The binder covers a patch of ribosomal RNA small subunit methyltransferase G from Parvularcula that is made mostly of loops and short stretches of strand. Acidic and basic side chains lie there alongside exposed hydrophobic ones.

The target sequence is: MPLDSCQDFLRSIDASEAEAERFSAYDAALVETSVHTNLVARKSLPDRWERHYADSAQLWPLLPDNAENALDFGSGAGFPGMVMAIMCEERRPALSWTLCDSVGKKAAFLAAVAQKAQLDRCQVLSGRVESLARKKAYDLITARAVTALPGLLELATPLLAIGGTMIFPKGQRAQQEVDAAREQWSFELETVASQTDRDAAILVIRAPLRKP

The starting design is a helical minibinder of 94 residues: NDDDVNEAYLREIVEKLYNLIRELVELFLELKRGDGSDEEREELVEDFKYTFREIVRAYYYLKRRFPDADLSSVDRSRDFVIELVERFIELIKR

This is the structural model for those sequences.
Amino acid sequence: MPLDSCQDFLRSIDASEAEAERFSAYDAALVETSVHTNLVARKSLPDRWERHYADSAQLWPLLPDNAENALDFGSGAGFPGMVMAIMCEERRPALSWTLCDSVGKKAAFLAAVAQKAQLDRCQVLSGRVESLARKKAYDLITARAVTALPGLLELATPLLAIGGTMIFPKGQRAQQEVDAAREQWSFELETVASQTDRDAAILVIRAPLRKP
Amino acid sequence: NDDDVNEAYLREIVEKLYNLIRELVELFLELKRGDGSDEEREELVEDFKYTFREIVRAYYYLKRRFPDADLSSVDRSRDFVIELVERFIELIKR
């Protein structure tokens, strides 16, 4: 089910008129900013409705029912965090999103999108995730294209609330990354096949514990 | 091996729970001193509420995840936390 346009994507998620406006504002900002800033690989822009938007939106059914605060780190152009924040704005008003990126131009882009899309429950932080001045526990943590799973566990575990969930979209090396992480970590894992890339998987992780 | 991992995880969560309770006490004591601005006081009130909510979540998570574990010391800590929250409510009414 390849998604070639904004309208195809909006139909695929059964978007409301408000969501359609928010995604249109997001995409307009993405295209405009990409003229002078590398938010995503330039060759991926024509395919963005499948490769980025739909790829992010497939996390929707995986979101924990009781989560109230989420962190997306290394957010970049906002995948998956901005897509989730837009979908949650009306659908999950109790779930707020913090998007974090260490690159100032990317954080500024994310902040501009959050304002233009009128996302009342979306906060953008500029800085490295490991230097958050006060560790706030998050019920849900997401990241795409940041680092391999062992590094993600190192970065995310200190920020994860008790009983919290991590969701990491991964490419074709997902199993290799899991095997590597198992050398130093125990965790509960659900692996979900990606609906946008037959070689990709989404890792849903709970109860991470670094081995002694 | 699964029993060893479960026991280690239980100890980790119990330790995190006690750290949250310690933080709750520190927030209460800071509020009681009353040294800060109105903004600083309002932030402390919100931090206290957040920390209490996390304690409640951790407590029920422990009960659900480890139903056969001896959690008597955690249960005693619950009574202490309830009393502290009652004192917090009285403090912010002033």
């Amino acid at each position: 089910m390849p998604l070639d346009s904004c309208q195809d994507f909006l139909r695929s998620i059964d978007a409301s008129e408000a969501e359609a406006e928010r995604f249109s504002a997001y995409d307009a900002a993405l295209v405009e900013t990409s003229v002078h800033t590398n938010l995503v690989a330039r060759k991926s822009l024509p395919d963005r409705w499948e490769r980025h938007y739909a790829d992010s939106a497939q996390l929707w059914p995986l979101l924990p029912d009781n989560a109230e605060n989420a962190l997306d780190f290394g957010s970049g152009a906002g995948f998956p965090g901005m897509v989730m924040a837009i979908m949650c704005e009306e659908r999950r008003p109790a779930l707020s999103w913090t998007l974090c990126d260490s690159v100032g131009k990317k954080a500024a882009f994310l902040a501009a999108v959050a304002q233009k899309a009128q996302l009342d429950r979306c906060q953008v932080l500029s800085g490295r995730v490991e230097s958050l001045a006060r560790k706030k526990a998050y019920d849900l943590i997401t990241a795409r294209a940041v680092t391999a799973l062992p590094g993600l566990l190192e970065l995310a575990t200190p920020l994860l609330a008790i009983g919290g969930t991590m969701i990491f979209p991964k490419g074709q090396r997902a199993q290799q990354e899991v095997d590597a992480a198992r050398e130093q970590w125990s965790f509960e894992l659900e692996t979900v096949a990606s609906q946008t890339d037959r070689d990709a998987a989404i890792l849903v992780i709970r109860a991470p514990l670094r081995k002694p | 091996n699964d029993d060893d991992v479960n026991e280690a995880y239980l100890r980790e969560i119990v330790e995190k729970l006690y750290n949250l309770i310690r933080e709750l006490v520190e927030l209460f004591l800071e509020l009681k001193r009353g040294d800060g601005s109105d903004e600083e006081r309002e932030e402390l009130v919100e931090d206290f509420k957040y920390t209490f909510r996390e304690i409640v979540r951790a407590y029920y998570y422990l009960k659900r995840r480890f139903p056969d574990a001896d959690l008597s010391s955690v249960d005693r800590s619950r009574d202490f936390v309830i009393e502290l929250v009652e004192r917090f409510i009285e403090l912010i009414k002033r």

All structures and binding effects here are computed rather than measured. Each round modifies the best design so far, called the reference, and substitutions always refer to the binder. At the start, the binder's first helix rests on target Ile162, Ala207 and Leu209, while its second helix also meets Ile162 and reaches the charged region around target Glu68, Lys136 and Asp139.

The short version for Glu54Gln in round 1: better predicted binding. Glu54, on the binder's second helix, places a negative charge close to target Asp139. Glutamine is similar in size but neutral, and only grazes that aspartate, so relief of repulsion is the likely explanation. Binder Tyr50 also gains a hydrogen bond to target Asn69. This design becomes the reference.

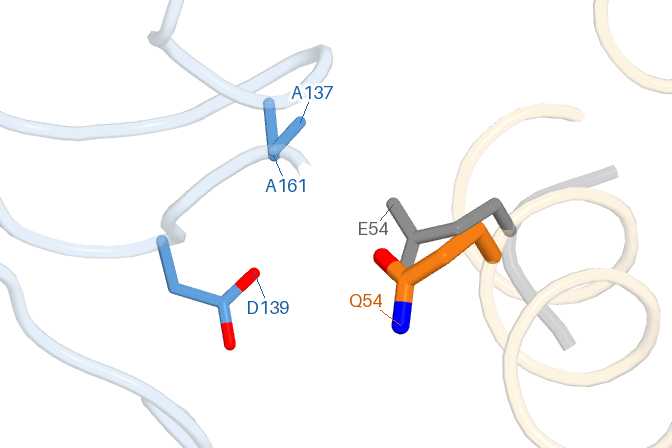
Glu54Gln is shown with target Ala137, Asp139 and Ala161, the old side chain in gray, the new one in orange and the target residues in blue. Throughout, dashed lines are the polar contacts of just the one model drawn; a bond that most other predictions lack is treated as absent in the text.

Bearing Glu12Gln/Gly36Leu in round 2, the binder is predicted to bind with about the same strength. On the first helix, Glu12 rests against target Leu209, whereas Gln12 only brushes it and Pro208. Binder position 36 lies in a loop, with no lasting target contact before or after. The reference stays.

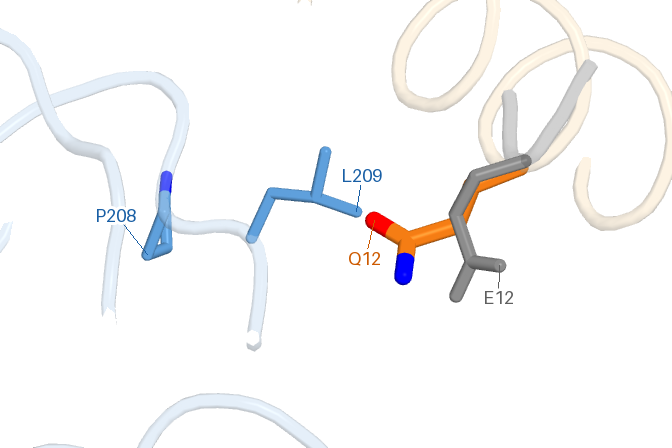
Glu12Gln is shown beside target Pro208 and Leu209.

In round 3, the binder with Leu31Lys/Ala58Gly is expected to bind far less avidly than the reference. Ala58 on the second helix sits against target Ile162, while Leu31 on the first makes no consistent target contact. The variant cannot be placed reliably on the target. Either substitution might disturb the binder's fold, but this round cannot separate them, and the pair is dropped.

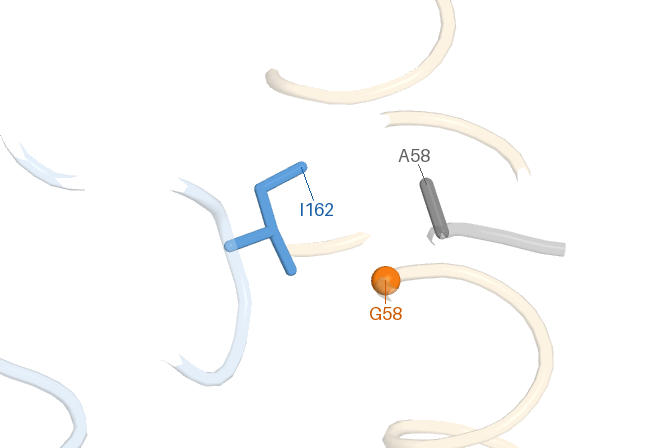
Ala58Gly is shown beside target Ile162.

For Ala8His/Glu30Lys in round 4, the prediction is weaker binding. Both sites are on the first helix. His8 leans on target Leu209, which alanine hardly reaches, and position 30 remains out of contact. Meanwhile, binder Tyr50 loses its packing against target Lys136. A new contact need not bring a net gain, and neither substitution is kept.

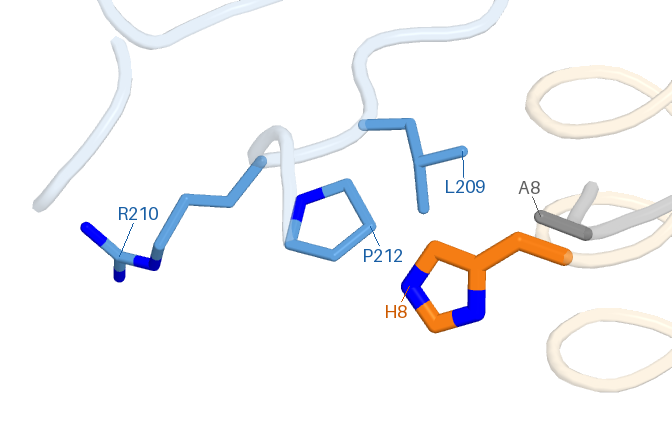
Ala8His is shown with target Leu209, Arg210 and Pro212.

Carrying Ala58Gly/Val74Ile in round 5, the binder is modelled to bind more strongly. Gly58 has little contact with target Ile162, but binder Leu17 now packs against that residue. Binder Lys16 gains a hydrogen bond to the backbone of target Leu160, and binder Tyr50 settles against target Asn69. Removing the methyl group may let the helices seat better around Ile162, although Ile74, on the third helix and off the interface, could contribute through the fold. Both enter the reference. Since glycine is tolerated here, Leu31Lys becomes the likelier cause of the loss in round 3.

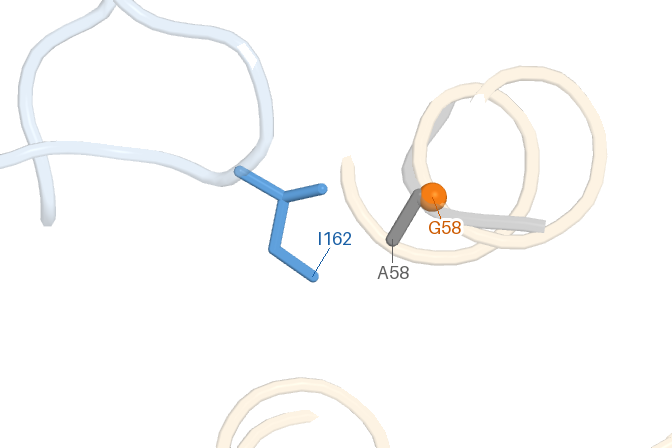
Ala58Gly is drawn with target Ile162.

The round 6 binder, with Tyr9Met, is expected to bind less avidly than the reference. Methionine on the first helix touches target Ala207 and Leu209, as tyrosine does. Elsewhere, binder Tyr50 gains contacts with target Glu68 and Asp139, and binder Arg65 loses its salt bridge to target Glu188. These mixed changes do not clearly explain the result, though a broad ring may cover this hydrophobic spot better than a flexible chain. Tyr9 stays.

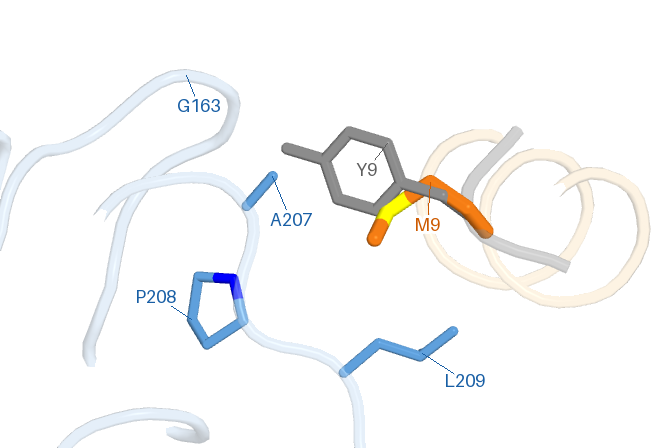
Tyr9Met is shown with target Gly163, Ala207, Pro208 and Leu209.

The short version for Lys16Ser/Tyr61Lys in round 7: far worse predicted binding. In the reference, binder Lys16 and Tyr61 meet target Ile162 from the first and second helices. The lysine also bonds to the target backbone, and the tyrosine covers target Gly163. The variant has no dependable bound arrangement, plausibly because serine is too short and lysine is a poor replacement for a ring. It is set aside.

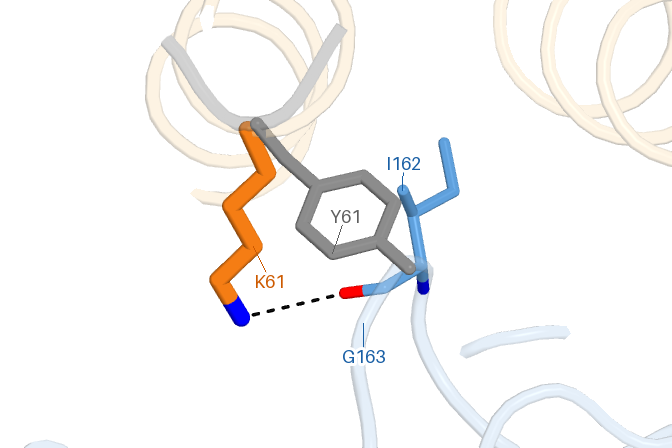
Tyr61Lys is shown beside target Ile162 and Gly163.

Bearing Lys16Leu alone in round 8, the binder is predicted to bind much less strongly. Leucine still touches target Ile162, but its side chain cannot donate a hydrogen bond to the backbone of target Leu160. Packing also shifts, with binder Arg57 gaining it at target Asp139 and binder Arg53 losing it at target Glu68. Lysine appears to do two jobs, packing with its carbon chain and bonding with its tip, and it is retained.

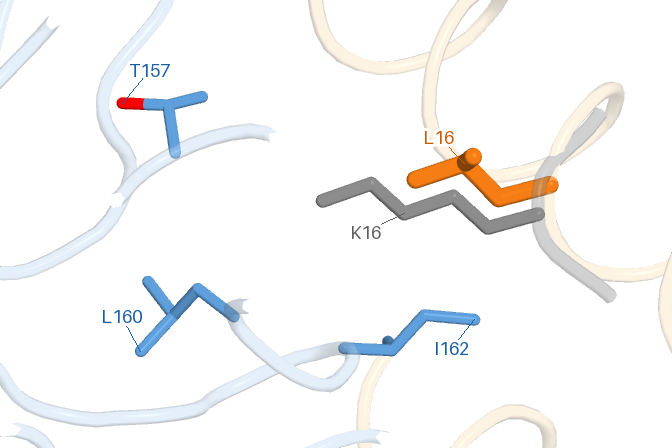
Lys16Leu is shown with target Thr157, Leu160 and Ile162.

With Val5Gln/Tyr9Ile in round 9, the binder is expected to bind far less avidly than the reference. Position 5, early in the first helix, only skims the target with either side chain. Ile9 keeps the packing against target Leu209 but loses that against Ala207, suggesting that a short, branched side chain cannot span both. The pair is discarded.

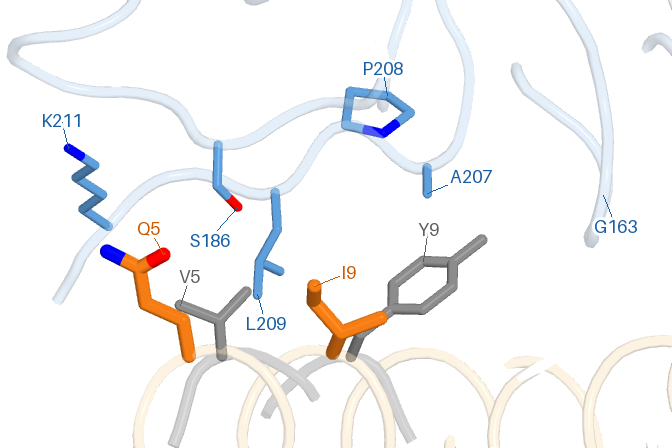
Tyr9Ile and Val5Gln are shown with target Ser186, Ala207, Leu209, Lys211 and their neighbours.

For Tyr9Leu/Lys16Gln in round 10, the prediction is worse binding. Leu9 scarcely reaches target Ala207 and Leu209. Gln16 lies against target Lys136 and Ile162 but lacks the bond to Leu160. Binder Leu17 also loses its packing against Ile162, and binder Arg57 trades its salt bridge with target Glu68 for packing against Asp139. The loss cannot be divided between the substitutions, and the reference stands.

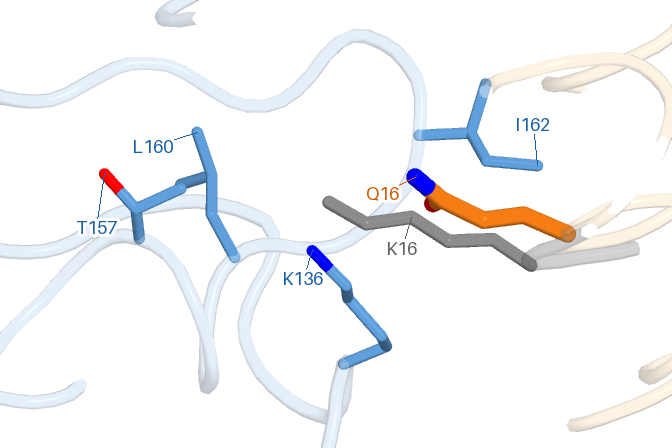
Lys16Gln is shown with target Lys136, Thr157, Leu160 and Ile162.

Carrying Glu43Asp/Tyr61Gly in round 11, the binder is modelled to bind much less strongly. Both sites are on the second helix, and no reliable complex emerges. Glu43 has no stable target contact to lose, so suspicion falls on Tyr61Gly, which removes the ring covering target Ile162 and Gly163 and may loosen the helix. Neither is carried forward.

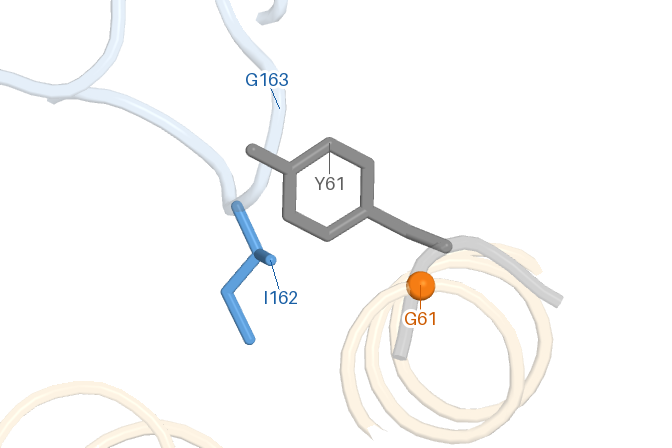
Tyr61Gly is shown beside target Ile162 and Gly163.

In round 12, the binder with Tyr9Val/Leu20Trp is expected to bind far less avidly than the reference. Its position on the target is too uncertain to read contacts from. Valine probably cannot cover target Ala207 and Leu209 as tyrosine does, and tryptophan may crowd the spot where Leu20, further along the first helix, just reaches target Ile162. The reference is unchanged.

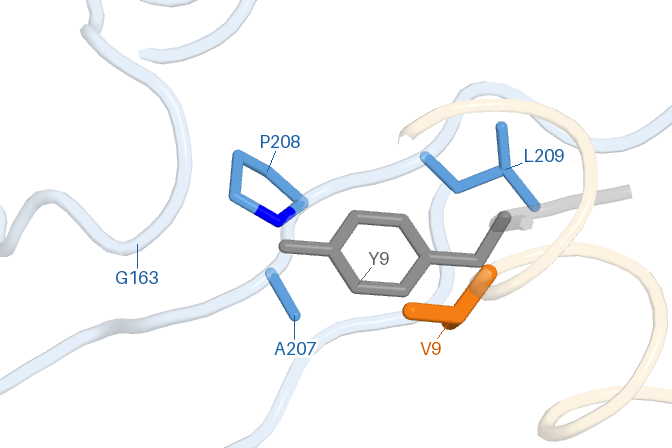
Tyr9Val is shown with target Gly163, Ala207, Pro208 and Leu209.

The short version for Glu12Gln/Arg65Phe in round 13: better predicted binding. Gln12 keeps the packing against target Leu209 and adds a hydrogen bond to the backbone of Pro208, which an amide can donate and a carboxylate cannot. Phe65, on the second helix, gives up the salt bridge to target Glu188 and finds no lasting contact. Binder Ala8 now rests on target Leu209 and Pro212, while binder Tyr50 exchanges its bond to target Asn69 for packing against Glu68. Glu12Gln brought no gain in round 2, with another partner and an earlier reference, so the credit belongs to the pair. Both join the reference.

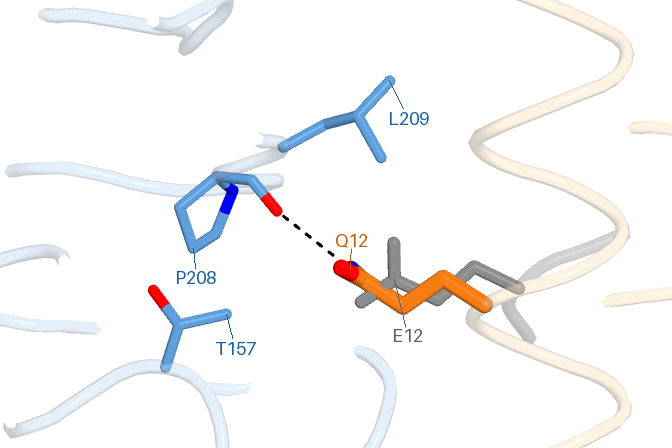
Glu12Gln is shown with target Thr157, Pro208 and Leu209.

Bearing Val5Leu/Arg64Lys in round 14, the binder is predicted to bind with essentially unchanged strength. Like valine, Leu5 only brushes the target around Ser186, Leu209 and Pro212, and position 64 on the second helix stays out of contact. These conservative changes at the margin seem to matter little and are not kept.

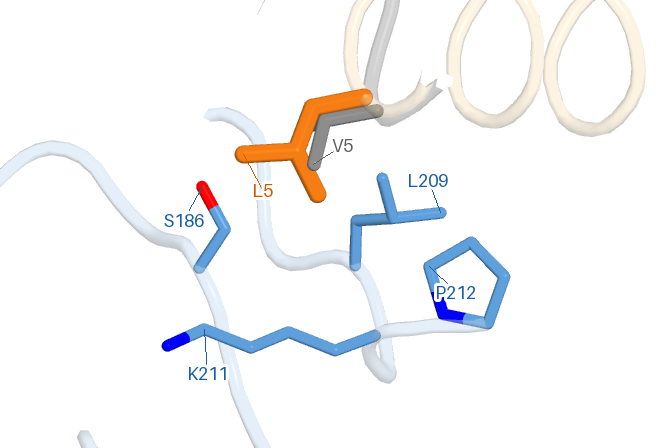
Val5Leu is shown with target Ser186, Leu209, Lys211 and Pro212.

With Glu23Asp/Arg53Tyr in round 15, the binder is expected to bind far less avidly than the reference. Position 23 on the first helix makes only glancing contact either way. On the second helix, Tyr53 still lies against target Glu68 but cannot form arginine's salt bridge, a plausible source of the loss. Binder Tyr50 regains its bond to target Asn69 but loses its packing against Glu68 and its bond to Asp139, and binder Ala8 slips off target Pro212. The pair is dropped.

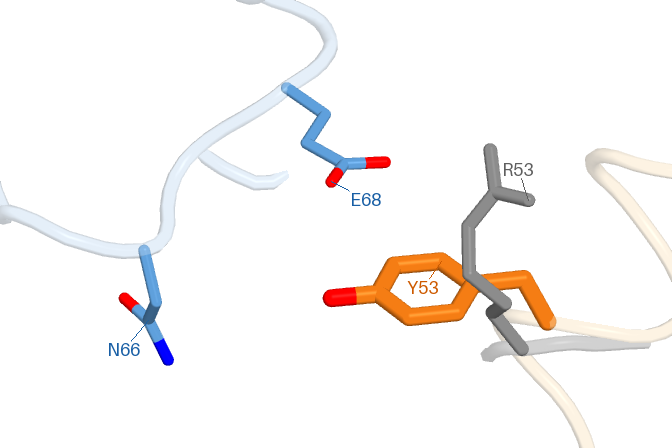
Arg53Tyr is shown beside target Asn66 and Glu68.

The best design overall comes from round 13 and carries Glu12Gln/Glu54Gln/Ala58Gly/Arg65Phe/Val74Ile. Its interface is modelled with confidence, and it is predicted to bind far better than the starting design.

Its sequence is: NDDDVNEAYLRQIVEKLYNLIRELVELFLELKRGDGSDEEREELVEDFKYTFRQIVRGYYYLKRFFPDADLSSIDRSRDFVIELVERFIELIKR

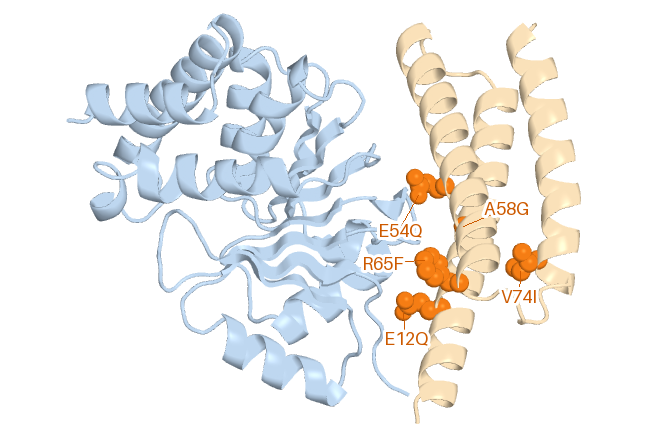
The whole final complex is shown with the target in pale blue, the binder in pale orange and the side chains that differ from the start as orange spheres.

The predictions favor a binder that surrounds target Ile162 with hydrophobic Ile13, the ring of Tyr61 and the long chain of Lys16, whose tip bonds to the backbone of target Thr157 and Leu160. Glycine fits nearby at binder position 58, at least alongside Ile74. Over target Ala207 to Pro212, they favor tyrosine at binder position 9, a small Ala8 and a hydrogen-bonding Gln12, whose gain appears together with Phe65.

At the acidic site formed by target Glu68 and Asp139, the preferred binder offers positive Arg53 and Arg57, a neutral Gln54 that bonds to Asp139, and Tyr50 for both packing and hydrogen bonds. Binder Asp47 pairs with the neighbouring target Lys136. The predictions argue against a negative charge at binder position 54 and against replacing Tyr9 or Lys16. On the evidence of paired substitutions, they also argue against removing the ring at 61, the positive charge at 53 or the hydrophobic side chain at 31.